The starting design was a 73-residue minibinder that rested its second and third helices against a DUF3168 domain-containing protein from Flavobacterium.

Target sequence: MLEVSDQLVEFLLGENVFTSVMDDRLSPVVSSVDEVYPFANYIVRDQAGQSKDGDMYSLTLLFYFEQNSYRKCAEFLDQMKPIVKENYDWLNSEIEFVESDQSFVGVINFNKI

Starting binder sequence: NPLLEYILRKFPDNPNVQDVAEYALEARKEGASRGELAHIYRVLYKVLDYDAKSDPDYAEAAEQVRAVYEALQ

The predicted pose of the binder on its target:
Amino acid sequence: MLEVSDQLVEFLLGENVFTSVMDDRLSPVVSSVDEVYPFANYIVRDQAGQSKDGDMYSLTLLFYFEQNSYRKCAEFLDQMKPIVKENYDWLNSEIEFVESDQSFVGVINFNKI
Amino acid sequence: NPLLEYILRKFPDNPNVQDVAEYALEARKEGASRGELAHIYRVLYKVLDYDAKSDPDYAEAAEQVRAVYEALQ
Repeated sequence: MLEVSDQLVEFLLGENVFTSVMDDRLSPVVSSVDEVYPFANYIVRDQAGQSKDGDMYSLTLLFYFEQNSYRKCAEFLDQMKPIVKENYDWLNSEIEFVESDQSFVGVINFNKI
Repeated sequence: NPLLEYILRKFPDNPNVQDVAEYALEARKEGASRGELAHIYRVLYKVLDYDAKSDPDYAEAAEQVRAVYEALQ
């Protein structure tokens, strides 16, 4: 669990595509967010017993973009998708509209086996 | 695409509508898949629906976009 989280953080902070947009504004989803847009959160879930190869981890990246930034969010997702697919088992991506802030969140769901 | 061009003309002062509708138009021109278009139209629907209760022009546009989204499913 902690090892998988540390590996994910090290991976993202080592990617110029990620850092050119997010700098080091990457934190677990449970942390208080008081950062400037755009910023990123991650979720790591243990799915032991669901994989025939042993432990599997369900991972989610959340990319928070401000109002009027749908294109920036969509372009960043398109850039991150091949990077995630190369290192993890990519499942899906989408953009959500957050009504309270009229903002956009890019979502990537993927697995580590 | 006549619907997306209409939306862009109708709501020029709504930056989220402009941003998503312009992206949808571009995605269609670039040959985006049905699934990719469905995702964009779902977001466009939600952005339009945000104002639909207070403005019947938004309600009408949201319904037309929802119909396209459902047709892409």

On binder helix 2, Asn16 and Asp19 hydrogen-bonded to the target backbone, Val20 and Tyr23 lay against target Tyr70, and Glu26 paired with target Arg71. On helix 3, Val43, Val47 and Tyr50 covered a strand surface that included target Phe97 and Phe104, while Arg42 and Lys46 met nearby target glutamates. All structures here were predicted, and every binding outcome was computed from them rather than measured.

## Mutant 1: H39Y

The prediction placed H39Y below the starting design. Binder His39, on helix 3, had only grazed target Ser93 and Glu94. A larger ring may have fitted poorly beside that strand, but the mutant could not be positioned reliably enough to tell.

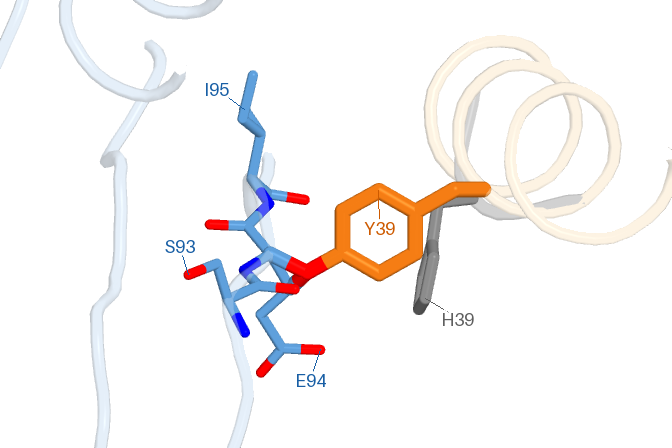
H39Y beside target Ser93, Glu94 and Ile95, with the old side chain gray, the new one orange and target residues blue. In every panel, a dashed line is a polar contact in that particular model; some don't hold up in repeat predictions, and the text doesn't count them.

## Mutant 2: K46I

With K46I, predicted affinity fell sharply. Lys46 of binder helix 3 had formed a salt bridge with target Glu96 and leaned on Phe97. Isoleucine lacks both the charge and the reach of lysine, and without a dependable model of the complex, either loss could have been responsible.

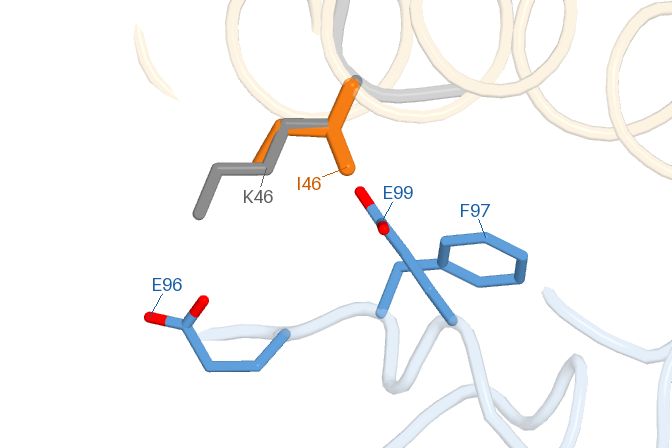
K46I with target Glu96, Phe97 and Glu99.

## Mutant 3: H39N

With H39N, the modelled association improved greatly. Where histidine had made little contact, asparagine packed against target Glu94 and hydrogen-bonded to the backbone of Ile95. A compact amide apparently suited this strand better than either ring, although binder Asn16 and Asp19 gave up some contacts. This mutant became the current lead.

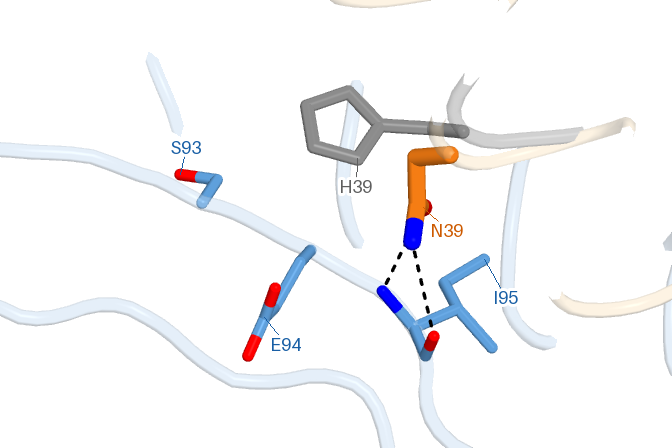
H39N with target Ser93, Glu94 and Ile95.

## Mutant 4: N16L

Upon N16L, the complex was predicted to form far less readily. Leucine touched target Gln67, Phe97, Gln102 and Phe104, but could not reproduce the asparagine's hydrogen bond to the backbone of Asn68. Other helix 2 contacts also shifted. Broader packing seemingly did not repay the loss of a well-placed polar group.

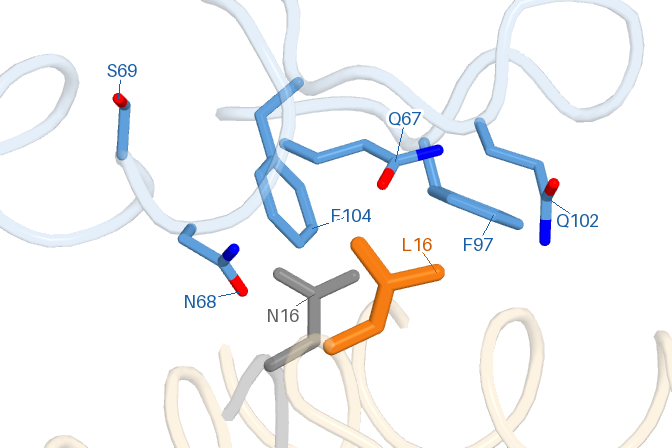
N16L with target Gln67, Asn68, Phe97, Gln102 and Phe104.

## Mutant 5: P15G

The calculation put P15G far above the current lead. Glycine surrendered most of the proline's contact with target Asn68, but binder Asn16 regained its bond to the backbone of target Gln102, and binder Asp19 again lay against target Tyr70. Removing the rigid ring may have let helix 2 settle. P15G was carried forward with H39N.

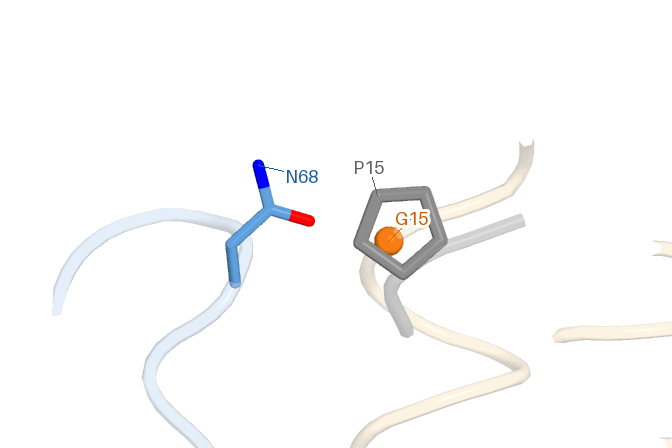
P15G beside target Asn68.

## Mutant 6: N16E, Y23L and N39R

With N16E, Y23L and N39R, computed affinity dropped steeply. Two binder asparagines that had bonded to the target backbone became longer, charged residues, and the ring lying on target Tyr70, Arg71 and Ala74 was removed. No trustworthy arrangement emerged, and no single substitution could be blamed.

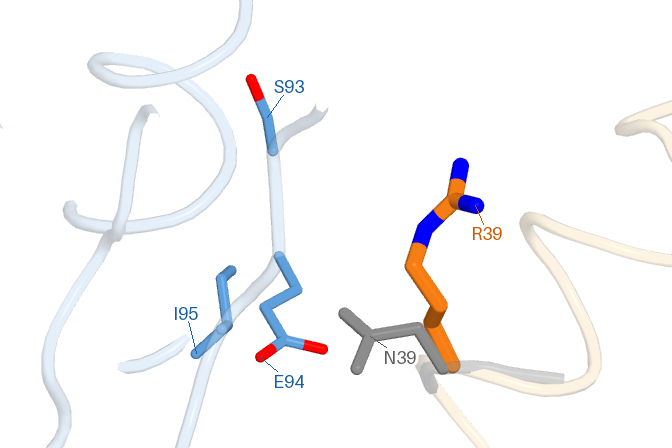
N39R, with the mutant laid onto the earlier design's pose, near target Ser93, Glu94 and Ile95.

## Mutant 7: E22N

With E22N, the predicted association seemed to hold. Glutamate and asparagine at this helix 2 position each only brushed target Arg71, suggesting that the negative charge contributed little. The current lead was retained.

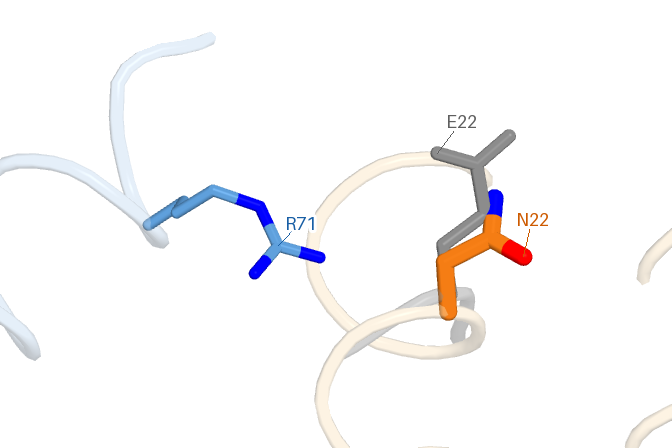
E22N beside target Arg71.

## Mutant 8: Y23H

Upon Y23H, the complex was expected to form less readily. Binder Tyr23 had spanned Tyr70, Arg71 and Ala74 on the target helix, whereas histidine engaged only Tyr70. It added a hydrogen bond there, but binder Asn16 and Asp19 lost some of theirs. The smaller ring probably covered too little of this surface.

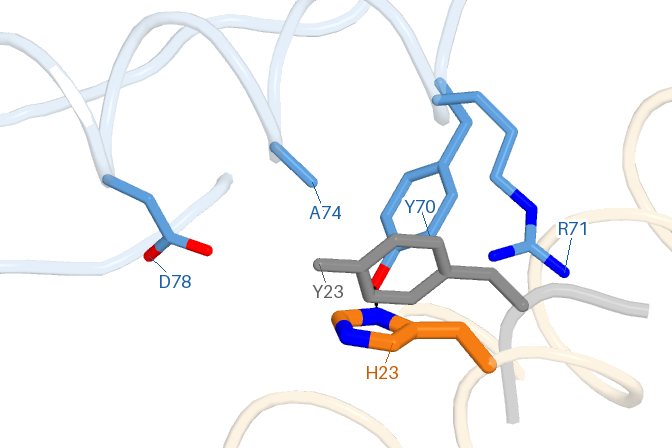
Y23H with target Tyr70, Arg71, Ala74 and Asp78.

## Mutant 9: Y23M

In the prediction, Y23M ranked far below the current lead. Methionine still reached target Tyr70 and Arg71 but missed Ala74. A flexible hydrophobic chain appeared to be a poor replacement for the broad, flat face of tyrosine.

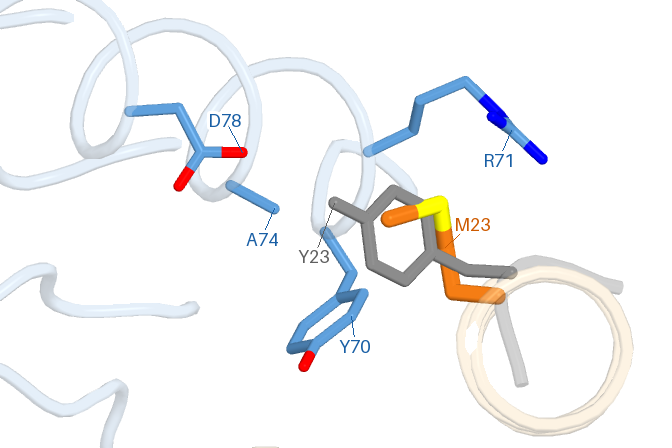
Y23M with target Tyr70, Arg71, Ala74 and Asp78.

## Mutant 10: D19S, V20A and K46R

With D19S, V20A and K46R, modelled affinity fell greatly. Binder Ser19 lost the aspartate's hydrogen bonds to the backbone of target Ser69, Tyr70 and Arg71, at the start of a helix, where exposed NH groups generally favor a carboxylate. Binder Ala20 no longer reached target Phe104. The new arginine formed salt bridges with target Glu96 and Glu99 and bonded to the Phe97 backbone, but these gains apparently could not offset the losses on helix 2.

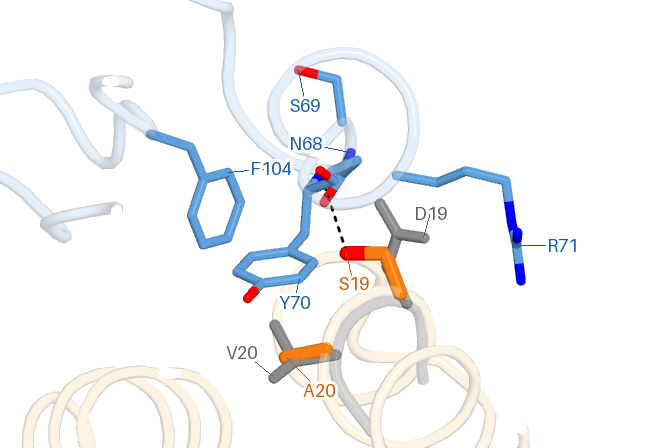
D19S and V20A with target Ser69, Tyr70, Arg71 and Phe104.

## Mutant 11: N16F

With N16F, the computed association deteriorated severely, and no reliable binding geometry was found. Binder Asn16 had bonded to the backbone of target Asn68 and Gln102. Like leucine, phenylalanine offered bulk without side-chain hydrogen bonds, which plausibly explained both results.

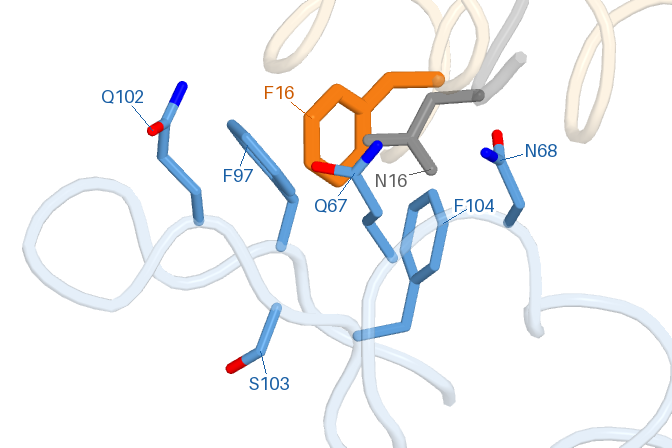
N16F with target Asn68, Phe97, Gln102 and Phe104.

## Mutant 12: N16D, E22K and V43I

Upon N16D, E22K and V43I, the modelled complex formed much less readily. Binder Asp16 kept its bonds to target Asn68 but lost the one to Gln102, and binder Lys22 scarcely met target Arg71. The larger Ile43 added contact with target Glu96, while binder Asn39 disengaged from target Glu94 and Ile95. Backbone bonding thus suffered on both binder helices, though the share of each substitution was unresolved.

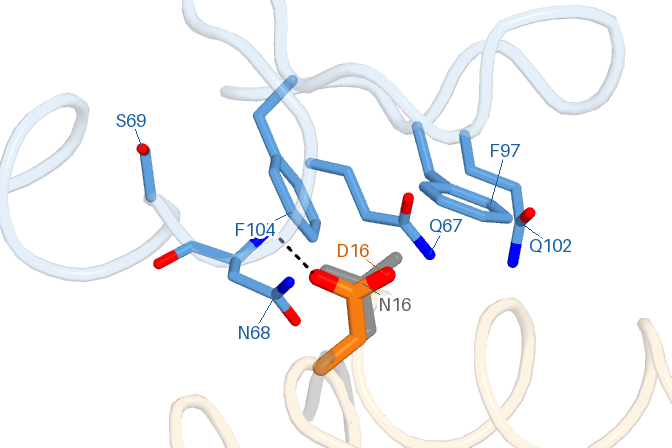
N16D with target Asn68, Gln102 and Phe104.

## Mutant 13: I40F

The calculation placed I40F far beneath the current lead. On binder helix 3, phenylalanine turned a marginal contact with target Tyr70 into packing. Binder Tyr23 gained a hydrogen bond to target Asp78, while binder Asn16 lost its bond to target Gln102. These contacts did not readily explain so large a decline.

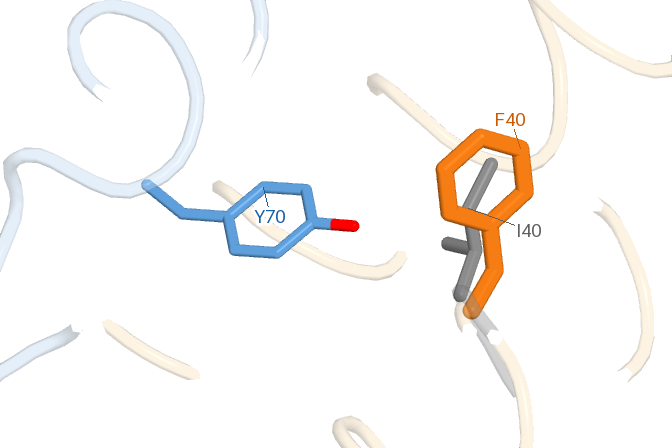
I40F beside target Tyr70.

## Mutant 14: Y23L, K46R and Y50S

With Y23L, K46R and Y50S, expected affinity fell. Leucine missed target Ala74, arginine rested on target Phe97 as lysine had, and serine stayed against target Glu99 while exchanging packing for a hydrogen bond at Gln102. The reduced coverage echoed earlier substitutions of binder Tyr23, but its effect was not isolated here.

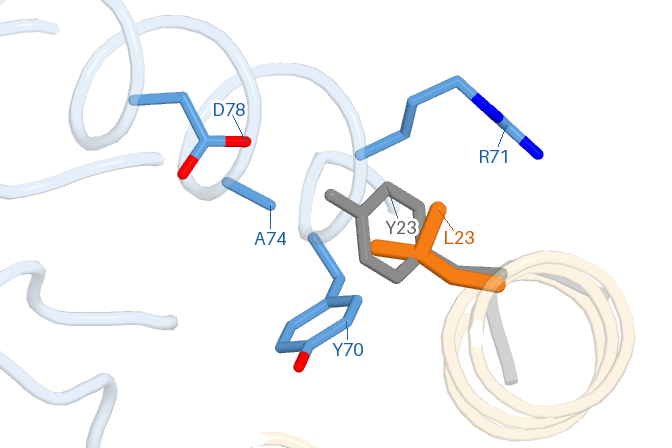
Y23L with target Tyr70, Arg71, Ala74 and Asp78.

## Mutant 15: E22G, E26D and K53R

With E22G, E26D and K53R, the predicted association improved. Binder Gly22 remained peripheral, and the shorter Asp26 preserved the salt bridge with target Arg71. On helix 3, Arg53 paired with target Glu99, whereas lysine had found no steady partner, and binder Tyr50 gained a hydrogen bond to target Gln102. The new charge pair was a plausible contributor, although it was not tested alone. All three substitutions entered the current lead.

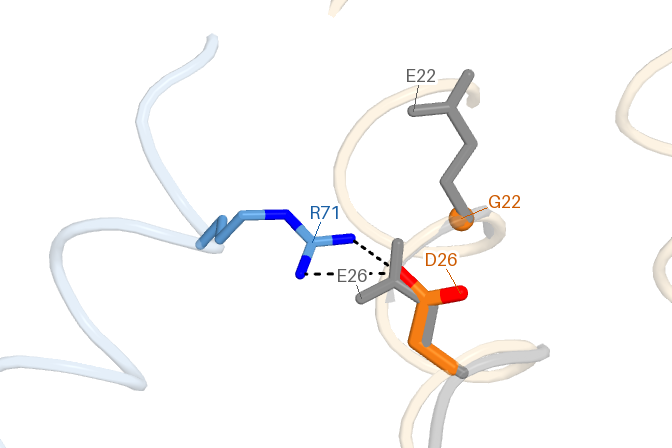
E26D and E22G beside target Arg71.

## Mutant 16: Y50F

Upon Y50F, the complex was predicted to form about as readily. Phenylalanine lost the hydrogen bond to target Gln102 but still lay against Phe97, Glu99 and Gln102, so the hydroxyl seemed dispensable. The current lead kept tyrosine.

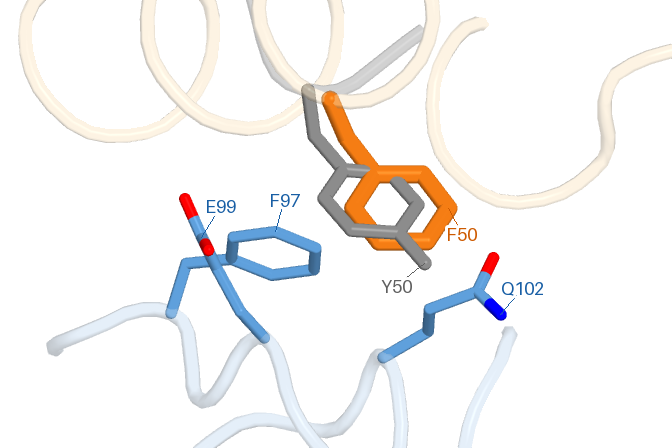
Y50F with target Phe97, Glu99 and Gln102.

## Mutant 17: G15Y

The prediction set G15Y far below the current lead. Tyrosine restored packing against target Asn68, but binder Tyr50 lost its contact with target Phe97 and its bond to Gln102, and binder Arg53 parted from target Glu99. As with proline, filling this space may have disturbed the seating of the binder.

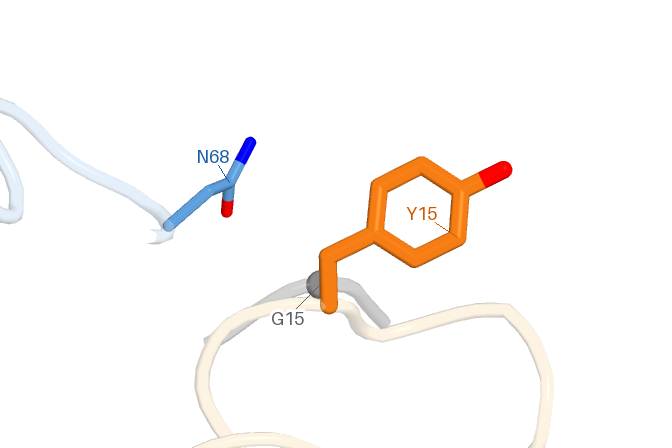
G15Y beside target Asn68.

## Mutant 18: V43T

With V43T, computed affinity fell sharply. Threonine, similar in shape to valine, still touched target Tyr70 and Phe104, but burying a hydroxyl between these rings was probably costly. Elsewhere on binder helix 3, Asn39 released target Glu94 and Ile95, and Arg53 lost its salt bridge.

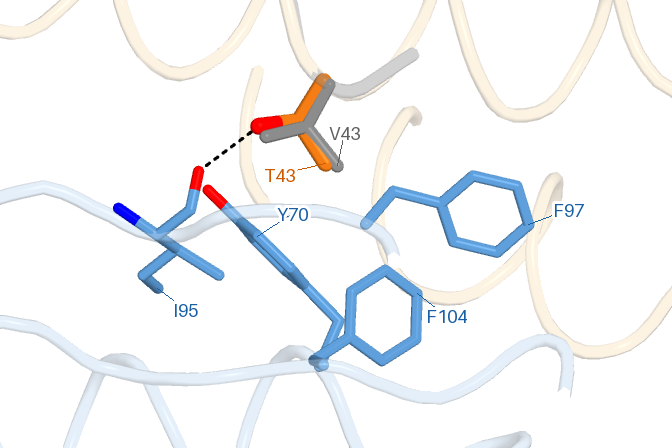
V43T with target Tyr70, Ile95, Phe97 and Phe104.

## Mutant 19: Y23G

With Y23G, the modelled association deteriorated greatly. Glycine hardly met target Tyr70 and Arg71 and left Ala74 uncovered. Binder Asp19 and Gly22 made new contacts with target Arg71, but other interactions were lost, again suggesting that the tyrosine ring supported the interface.

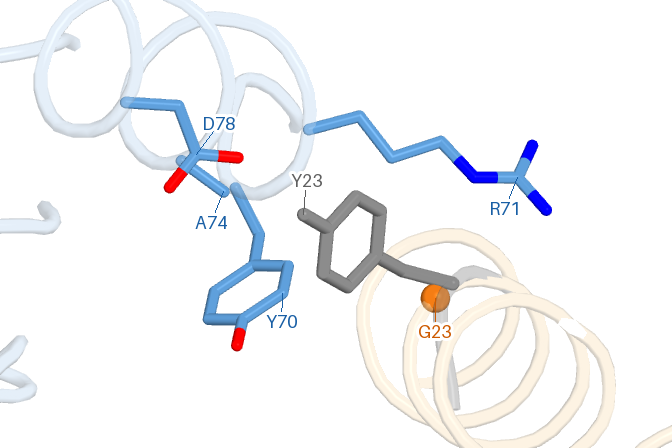
Y23G with target Tyr70, Arg71, Ala74 and Asp78.

## The final design

The best design was mutant 15, which carried P15G, E22G, E26D, H39N and K53R. Its interface was modelled with confidence, and it was predicted to bind far better than the starting design.

Final binder sequence: NPLLEYILRKFPDNGNVQDVAGYALDARKEGASRGELANIYRVLYKVLDYDARSDPDYAEAAEQVRAVYEALQ

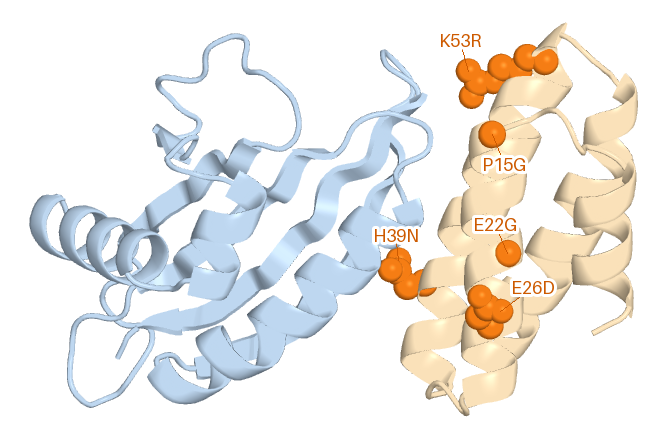
The final complex, with the target pale blue, the binder pale orange and side chains that differ from the start as orange spheres.

The predictions favored a hydrophobic center, with binder Val20, Val43 and Val47 against the aromatic patch of target Tyr70, Phe97 and Phe104. Beside it, binder position 23 did best with tyrosine, position 50 accepted tyrosine or phenylalanine, and position 46 preferred lysine to isoleucine. Short polar side chains, binder Asn16, Asp19 and Asn39, held the target backbone, and glycine was the favored residue at position 15. At the rim, binder Asp26, Arg42 and Arg53 complemented target Arg71, Glu94 and Glu99, respectively.

The predictions disfavored bulky residues at binder positions 15, 39 and 40, hydrophobic replacements at 16, smaller side chains at 23 and a hydroxyl at 43. Added packing was generally a poor trade when it came at the expense of hydrogen bonds to the target backbone.